Scientist: The target is an archaeal DUF1805 domain-containing protein, and the binder is an antibody Fv.

The target sequence is: MKTQTISLEKGKVTGYCIDLGKAPLLIIQAKKGYVMCGYLNMNAANKIGDIAGKVTGVKTFDEMLNAGVVEVSENAKLTGLTQGMNVKDFLNVLL

The starting heavy and light chains are: VH: EVQLVQSGAEVKKPGESLKISCKGSGYTSTNLVIGWVRQMPGKGLEWMGIISVVDSLARYSPSFQGQVTISADKSITTAYLQWSSLKASDTAMYYCARRMPNGVFAGYDLWGQGTLVTVSS VL: DIVMTQTPLSSPVTLGQPASISCRSSQSVLSSNGANYLSWLQQRPGQPPRLLIYEASNRLSGVPDRFSGSGAGTDFTLKISRVEAEDVGVYYCMQSRQWPWTFGGGTKVEIK

Here is the predicted structure of the unmutated complex.
Amino acid sequence: MKTQTISLEKGKVTGYCIDLGKAPLLIIQAKKGYVMCGYLNMNAANKIGDIAGKVTGVKTFDEMLNAGVVEVSENAKLTGLTQGMNVKDFLNVLL
Amino acid sequence: EVQLVQSGAEVKKPGESLKISCKGSGYTSTNLVIGWVRQMPGKGLEWMGIISVVDSLARYSPSFQGQVTISADKSITTAYLQWSSLKASDTAMYYCARRMPNGVFAGYDLWGQGTLVTVSS
Amino acid sequence: DIVMTQTPLSSPVTLGQPASISCRSSQSVLSSNGANYLSWLQQRPGQPPRLLIYEASNRLSGVPDRFSGSGAGTDFTLKISRVEAEDVGVYYCMQSRQWPWTFGGGTKVEIK
């Protein structure tokens, strides 16, 4: 498992990467929530009450950070986070 | 400069319907998140529920679930609080408030002026 | 539901003297991120509520520095170091740690 500290404008987040063969499992976690790759289930995040965003089609942390969020959990929506936000901006709200 | 402007006072009879509004004006973001708060005469504050205006996703206090409808129209940056059949006990001041945009659940940093609803025969 | 209990119910204060308001929650409002999701609101007579303090101790911009918040977990305090005539009103604590969000019963500050 690869772990990376990533500096954003307003603080630091932690990236986690597991190579699964065809595509990596990627998560970038802030203190107040996280962004996840397409392998992970938003319905499960909603049932637990997580503050989460989801992106698809990314293979590196850099690709993830530059992607637009395609799904947003219900609790994330109630914090004002929205679909289409850039991942960096999404994570900066969650520091 | 950014304001929440609520619809005017209402005088109603029991059994009537009512929809009151809370409009974000000025330089308000389209991702506005609005809470509704009831204050009965001479009483404290009661949290009724919250809505993401962009997503029209609402969440209710259990005490108000099924008693009111919270809705939104993102095209005019407006949230609504609605009763299908008013009761005399609905007589109260109703505030809308914006969830603070910085920080996750830091509270309500901007409040509307209030809408007084009076329900009497 | 997290129950918020405020004391005192009423706080008559001599102008220029300090006031202290307590708020207790039935469950911790401390998040795993270290934030205490507790805010303090002021409601002057005839006016809507106004945010003073968020996350237990952060003063909102434009709020006078005579207002300060402290505490963690389940016990919180709002202090007014020197009460002015404009500080008359009812003060509420509110937790935003979990749904539903809940308010304390209020503390009335008045000049005696």

Where does the antibody sit?

Colleague: Mainly on the target's helix from E74 to T79 and the loop after it, with another contact patch at the target's loop lysines K31 and K32. I call antibody residues heavy or light, numbered sequentially along each chain; residues without that label are the target's. All structures and binding effects here are model predictions, so experiments might show something different.

Scientist: Would you keep the heavy R99G mutant or drop it?

Colleague: Drop it; predicted binding suffers badly. This CDR-H3 arginine hydrogen-bonds to the backbone of L78 and T79 and rests against T79. With glycine, the antibody has no reliable placement on the target. Removing the whole side chain may leave a gap or loosen the loop.

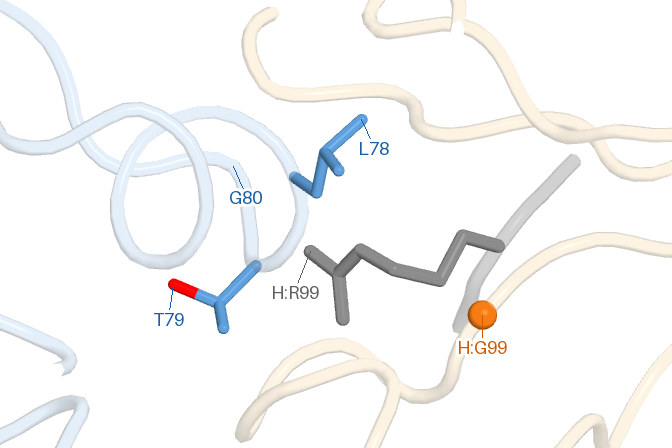
Heavy R99G beside L78, T79 and G80, with the old side chain gray, the new one orange and target residues blue. Here and below, any dashes link polar atoms that lie close in one sampled model; the text goes by what most predictions agree on, which may be fewer bonds.

Scientist: Does heavy L57D make the antibody stick better?

Colleague: No, it makes predicted binding much worse. The CDR-H2 leucine lies against E74 and K77, whereas the aspartate mutant yields no trustworthy complex. It probably sacrifices nonpolar packing while bringing a negative charge close to E74.

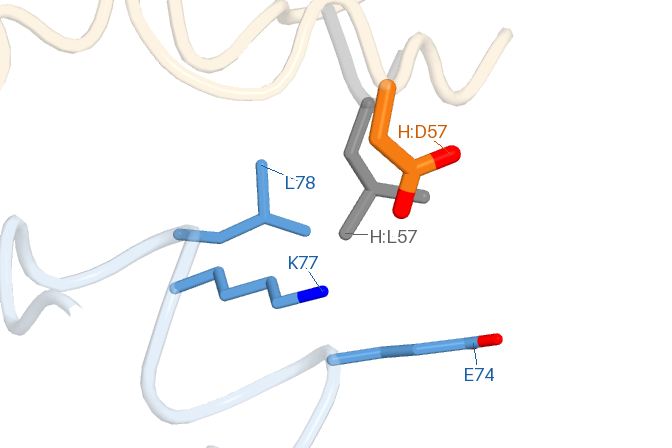
Heavy L57D laid onto the parent's pose, with target E74, K77 and L78.

Scientist: Tell me plainly whether light N33D helps or harms binding.

Colleague: It helps greatly in the predictions. The CDR-L1 asparagine already touches K31 and K32. Aspartate, nearly the same shape, keeps both contacts and adds a salt bridge to K32, so complementary charge is the likely benefit. Light Y37 also gains a hydrogen bond to K32, and heavy F105 moves from I51 to L78. This mutant becomes the parent sequence, the one further substitutions are made on and compared with.

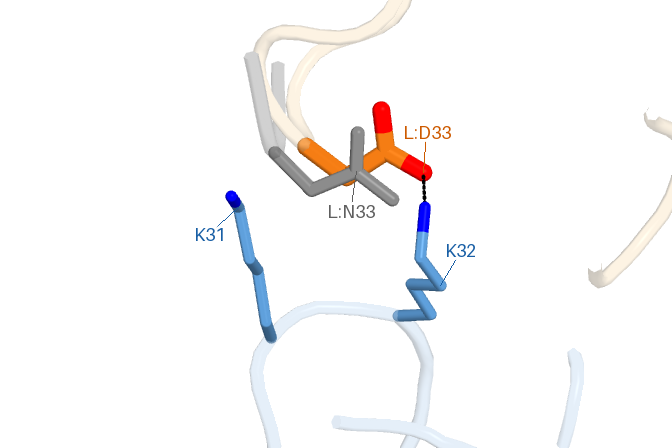
Light N33D with target K31 and K32.

Scientist: Assume heavy V33L is introduced. Is binding predicted to drop?

Colleague: Yes, it is predicted to drop sharply. Valine in CDR-H1 sits against L78, and leucine extends to T79 and G80 too. Although some contacts form elsewhere, heavy I50 loses L78, and heavy F105 leaves L78 and T79 for I51. The longer side chain seems to disturb how its neighbors fit the helix.

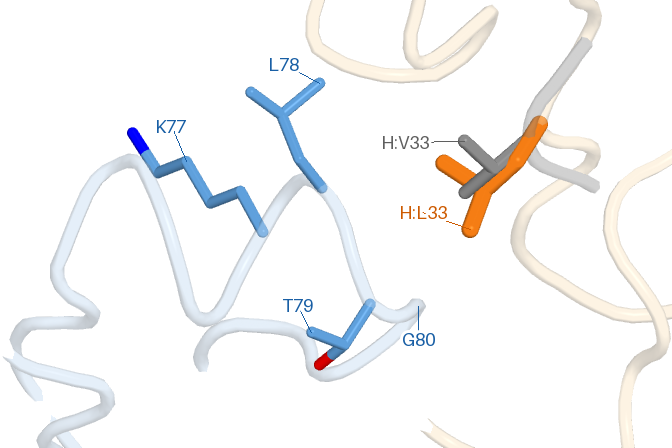
Heavy V33L with target K77, L78, T79 and G80.

Scientist: What would you expect from heavy F105Y?

Colleague: Expect weaker binding. The CDR-H3 phenylalanine covers L78 and T79, while tyrosine only grazes I51, and the salt bridge from light D33 to K32 disappears. The added hydroxyl may be hard to accommodate where the plain ring meets the helix.

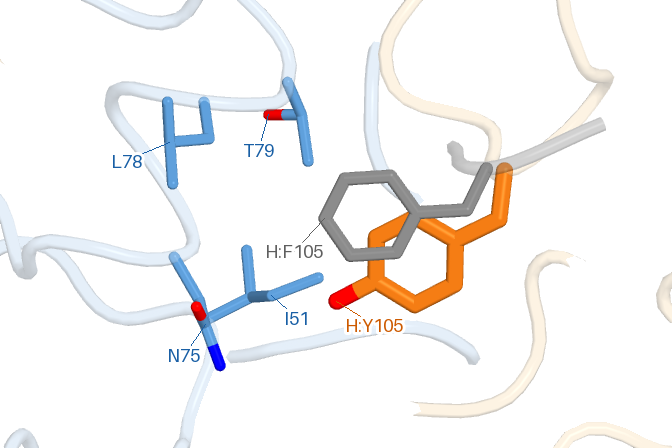
Heavy F105Y with target I51, N75, L78 and T79.

Scientist: Is complex formation favored or disfavored by heavy R59Y?

Colleague: Strongly disfavored, as modelled. This CDR-H2 arginine forms a salt bridge with E74, hydrogen-bonds to N75 and leans on L78. No dependable binding arrangement emerges with tyrosine, which presumably cannot replace that combination of positive charge and flexible reach.

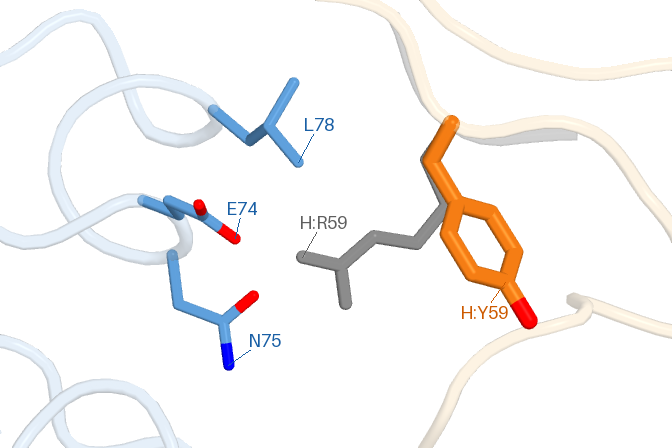
Heavy R59Y laid onto the parent's pose, with target E74, N75 and L78.

Scientist: Would you keep or drop light W99K?

Colleague: Drop it; computed binding suffers. The CDR-L3 tryptophan hydrogen-bonds to N75 and presses against L78, but lysine hardly reaches either. Heavy R59 also loses its bond to N75, and heavy I50 and heavy F105 lose L78, though heavy L57 picks it up. The broad ring may help organize this whole cluster.

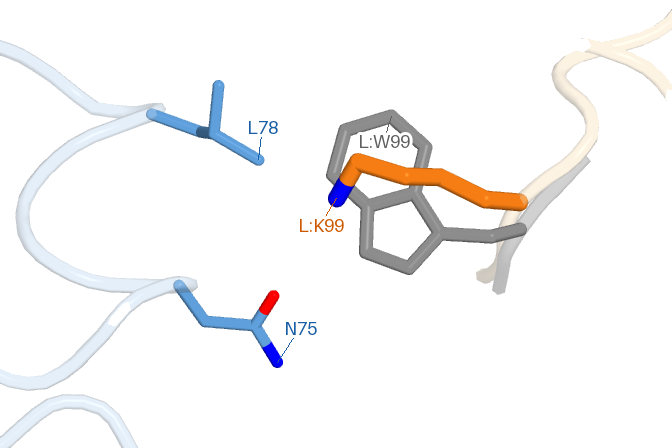
Light W99K with target N75 and L78.

Scientist: Does heavy L57V give a better grip on the target?

Colleague: No, it makes predicted binding worse. Valine retains leucine's contacts with E74 and K77 and adds L78, so the local contacts do not explain the decline. Across the interface, K32 loses its salt bridge to light D33 and its hydrogen bond to light Y37, perhaps because the antibody sits differently.

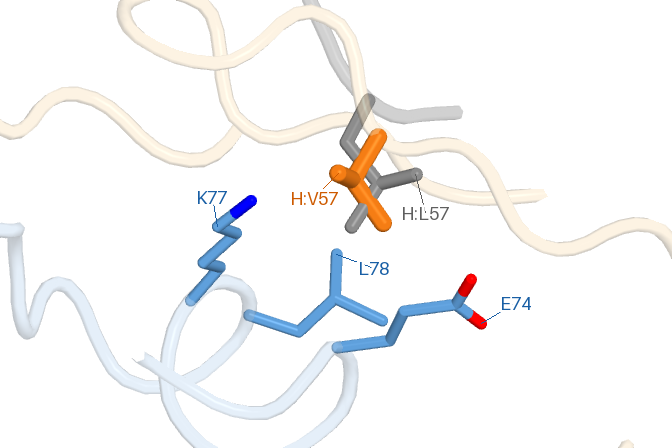
Heavy L57V with target E74, K77 and L78.

Scientist: Does heavy V33Y help or harm?

Colleague: It harms predicted binding severely. Valine fits against L78, but with tyrosine the complex cannot be placed with confidence. A large aromatic ring probably needs more room than there is beside the end of the helix.

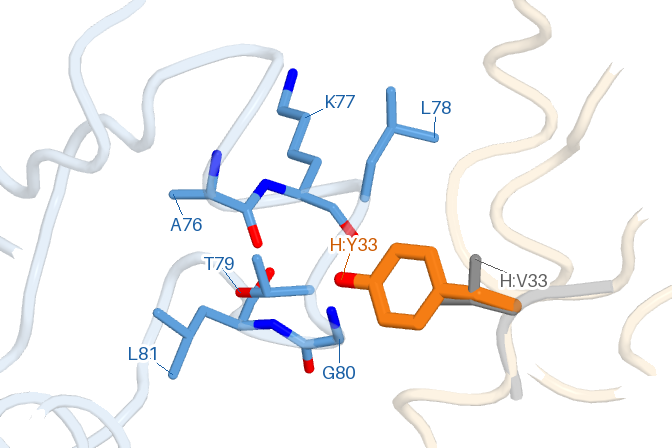
Heavy V33Y laid onto the parent's pose, with target residues A76 through L81.

Scientist: Suppose light W99F is introduced. Is binding predicted to fall?

Colleague: Yes, it is predicted to fall. Phenylalanine preserves the contact with L78 but lacks the ring NH that tryptophan offers N75. The bonds from light D33 and light Y37 to K32 go as well. Together with the lysine mutant, this suggests the position needs both an aromatic surface and a well-placed hydrogen bond donor.

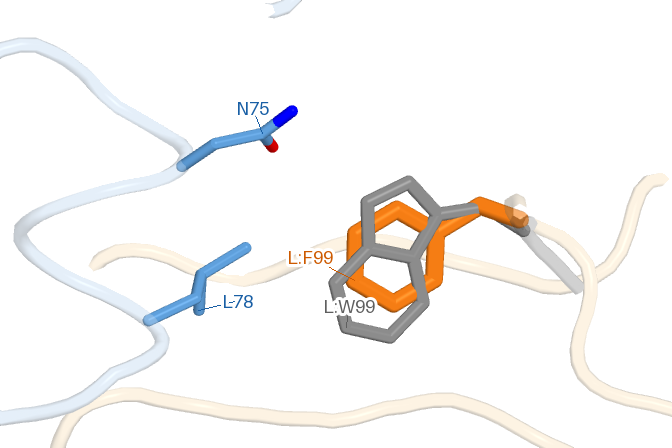
Light W99F with target N75 and L78.

Scientist: What should I expect with heavy N31Y?

Colleague: Expect weaker binding. Both side chains at this CDR-H1 position touch G80 and T82, but only asparagine hydrogen-bonds to the backbone of G80. Tyrosine's larger surface apparently does not make up for that bond to the target's loop.

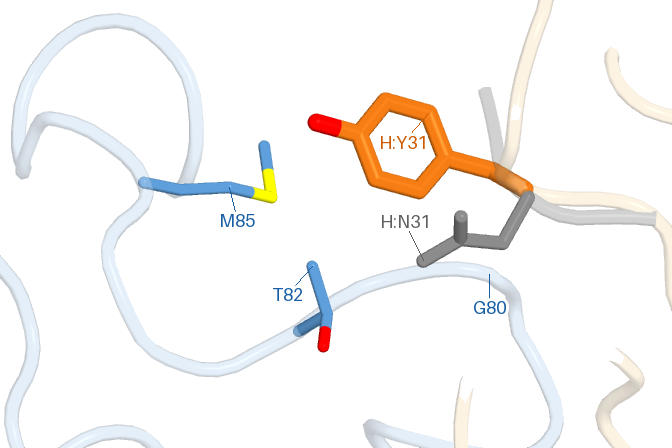
Heavy N31Y with target G80, T82 and M85.

Scientist: Does light A35D favor or disfavor complex formation?

Colleague: It favors it, according to the prediction. The CDR-L1 alanine only brushes K32, whereas aspartate forms salt bridges with both K31 and K32. Heavy-chain contacts also shift: heavy V33 gains T79, heavy R99 loses its bond to the T79 backbone, heavy V104 leaves K32, and heavy F105 trades L78 for K32 and V93. A second acid facing the lysine pair is the likeliest source of the gain. The parent sequence now carries light N33D + light A35D.

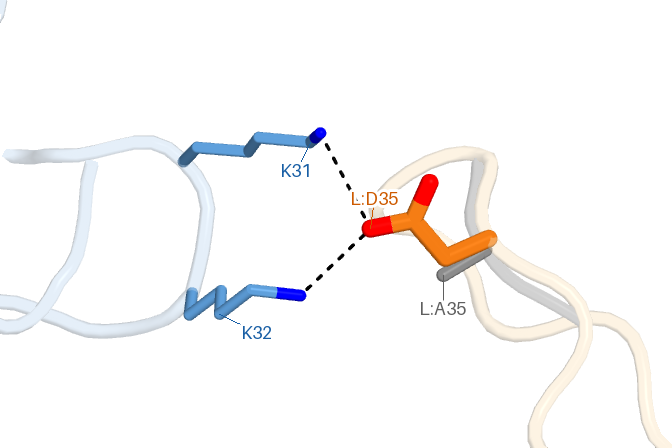
Light A35D with target K31 and K32.

Scientist: On this parent sequence, would you keep heavy V33L or drop it?

Colleague: Drop it; predicted binding again suffers badly. Leucine adds G80 to valine's contacts with L78 and T79, but heavy F105 loses T79 and V93, and heavy V54 loses T82. In both backgrounds, extra bulk here appears to cost other residues their packing.

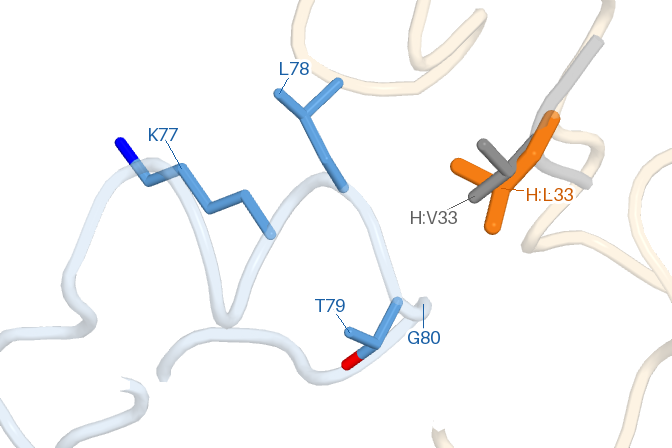
Heavy V33L with target K77, L78, T79 and G80.

Scientist: Does heavy V33P make the antibody hold on better?

Colleague: No, modelled binding gets worse. Proline keeps L78 and T79 and reaches G80, while heavy F105 swaps V93 for I51. Those contacts offer no clear cause. Proline is compact and nonpolar like valine, but its constrained backbone and missing amide hydrogen may suit this position less well.

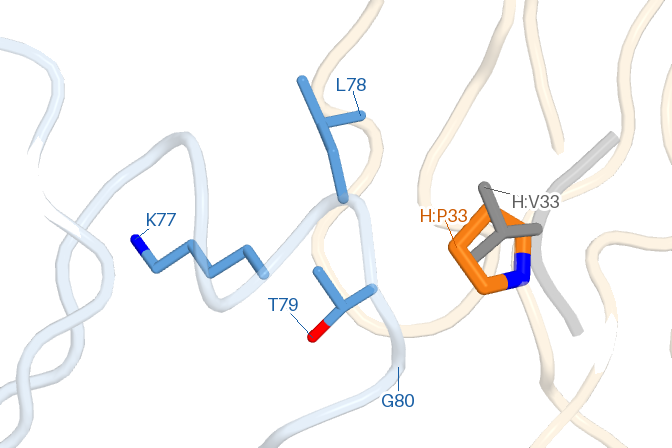
Heavy V33P with target K77, L78, T79 and G80.

Scientist: Plainly, does heavy V33N help or harm?

Colleague: It harms computed binding a great deal. Asparagine still touches L78 and adds hydrogen bonds to the backbone of K77, T79 and G80. CDR-H3 contacts rearrange, with heavy R99 and heavy V104 gaining some while heavy F105 loses K32, V93 and L94. Burying an amide means stripping away its water, and the new bonds may not repay that cost where valine fits comfortably.

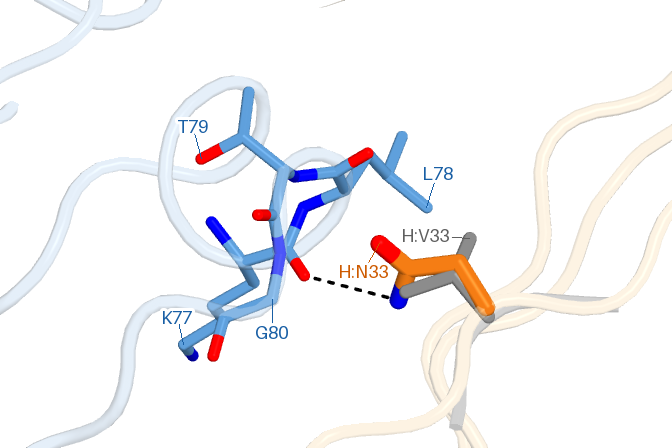
Heavy V33N with target K77, L78, T79 and G80.

Scientist: Assume heavy G103A is introduced. Is binding predicted to drop?

Colleague: No, it is predicted to stay about level. This CDR-H3 glycine skims K32 and V93, and alanine is just as loosely engaged with T79 and V93. Gains by heavy V104 may offset contacts lost elsewhere. The parent sequence keeps its glycine.

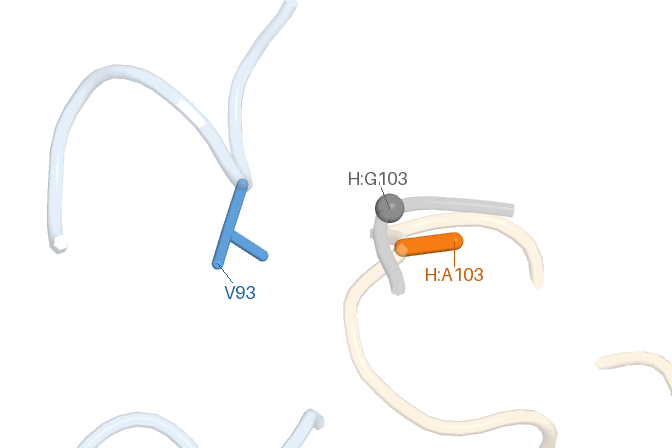
Heavy G103A with target V93.

Scientist: What would you expect if heavy R99L is applied?

Colleague: Expect stronger binding. Arginine's hydrogen bond to the L78 backbone is lost, and leucine makes only glancing contact with L78 and T79, so its own contacts do not explain the gain. However, heavy F105 moves from K32 onto N75 and L78, and heavy V104 regains K32, although heavy V33 loses T79 and heavy V54 loses T82. Leucine may supply support for the loop that glycine lacks, while letting the phenylalanine settle on the helix. It joins the parent sequence.

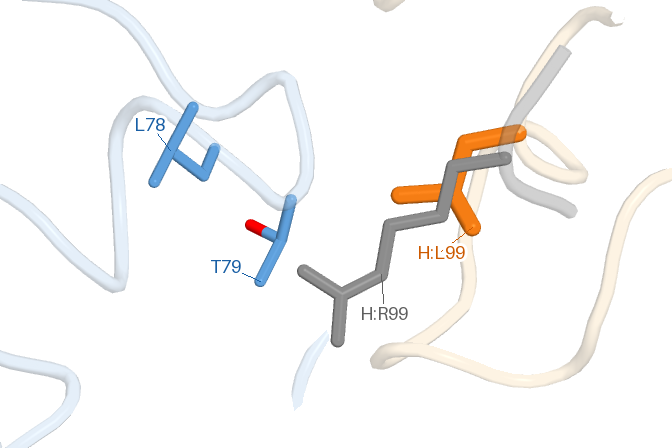
Heavy R99L with target L78 and T79.

Scientist: Which design comes out best overall?

Colleague: The one with light N33D + light A35D + heavy R99L. It is predicted to bind far better than the starting design, and its interface is modelled with confidence.

Its sequence is: VH: EVQLVQSGAEVKKPGESLKISCKGSGYTSTNLVIGWVRQMPGKGLEWMGIISVVDSLARYSPSFQGQVTISADKSITTAYLQWSSLKASDTAMYYCARLMPNGVFAGYDLWGQGTLVTVSS VL: DIVMTQTPLSSPVTLGQPASISCRSSQSVLSSDGDNYLSWLQQRPGQPPRLLIYEASNRLSGVPDRFSGSGAGTDFTLKISRVEAEDVGVYYCMQSRQWPWTFGGGTKVEIK

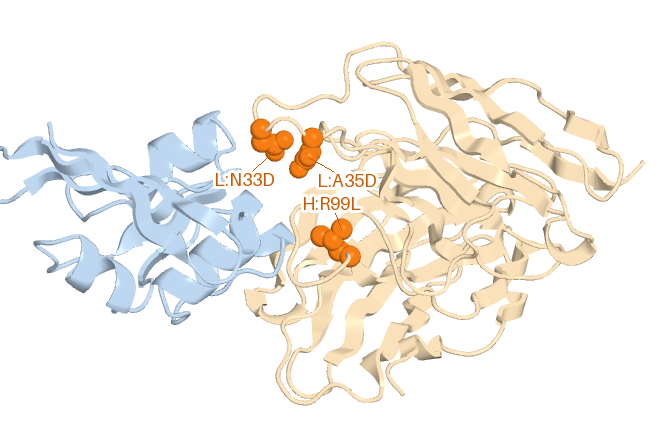
The whole final complex, with the target pale blue, the binder pale orange and the side chains that differ from the start as orange spheres.

Scientist: What does this target want from a binder?

Colleague: The predictions favor negative charge facing K31 and K32, supplied by light D33 and light D35, with a hydrogen bond from light Y37. They also favor a close nonpolar fit around L78, built from heavy V33, heavy I50, heavy F105 and light W99, with heavy L57 lying along E74 and K77. Specific polar contacts frame that patch: heavy R59 pairs with E74, both it and light W99 bond to N75, and heavy N31 bonds to the G80 backbone. At heavy position 99, leucine is preferred to arginine, at least with both aspartates present.

They argue against glycine at that position, against larger, polar or proline replacements for heavy V33, and against aspartate or valine in place of heavy L57. Tyrosine is disfavored at heavy positions 31, 59 and 105, and neither lysine nor phenylalanine stands in for light W99. Extra contacts at one residue are a poor guide to predicted binding, so judge each substitution by what happens across both the helix and the lysine pair.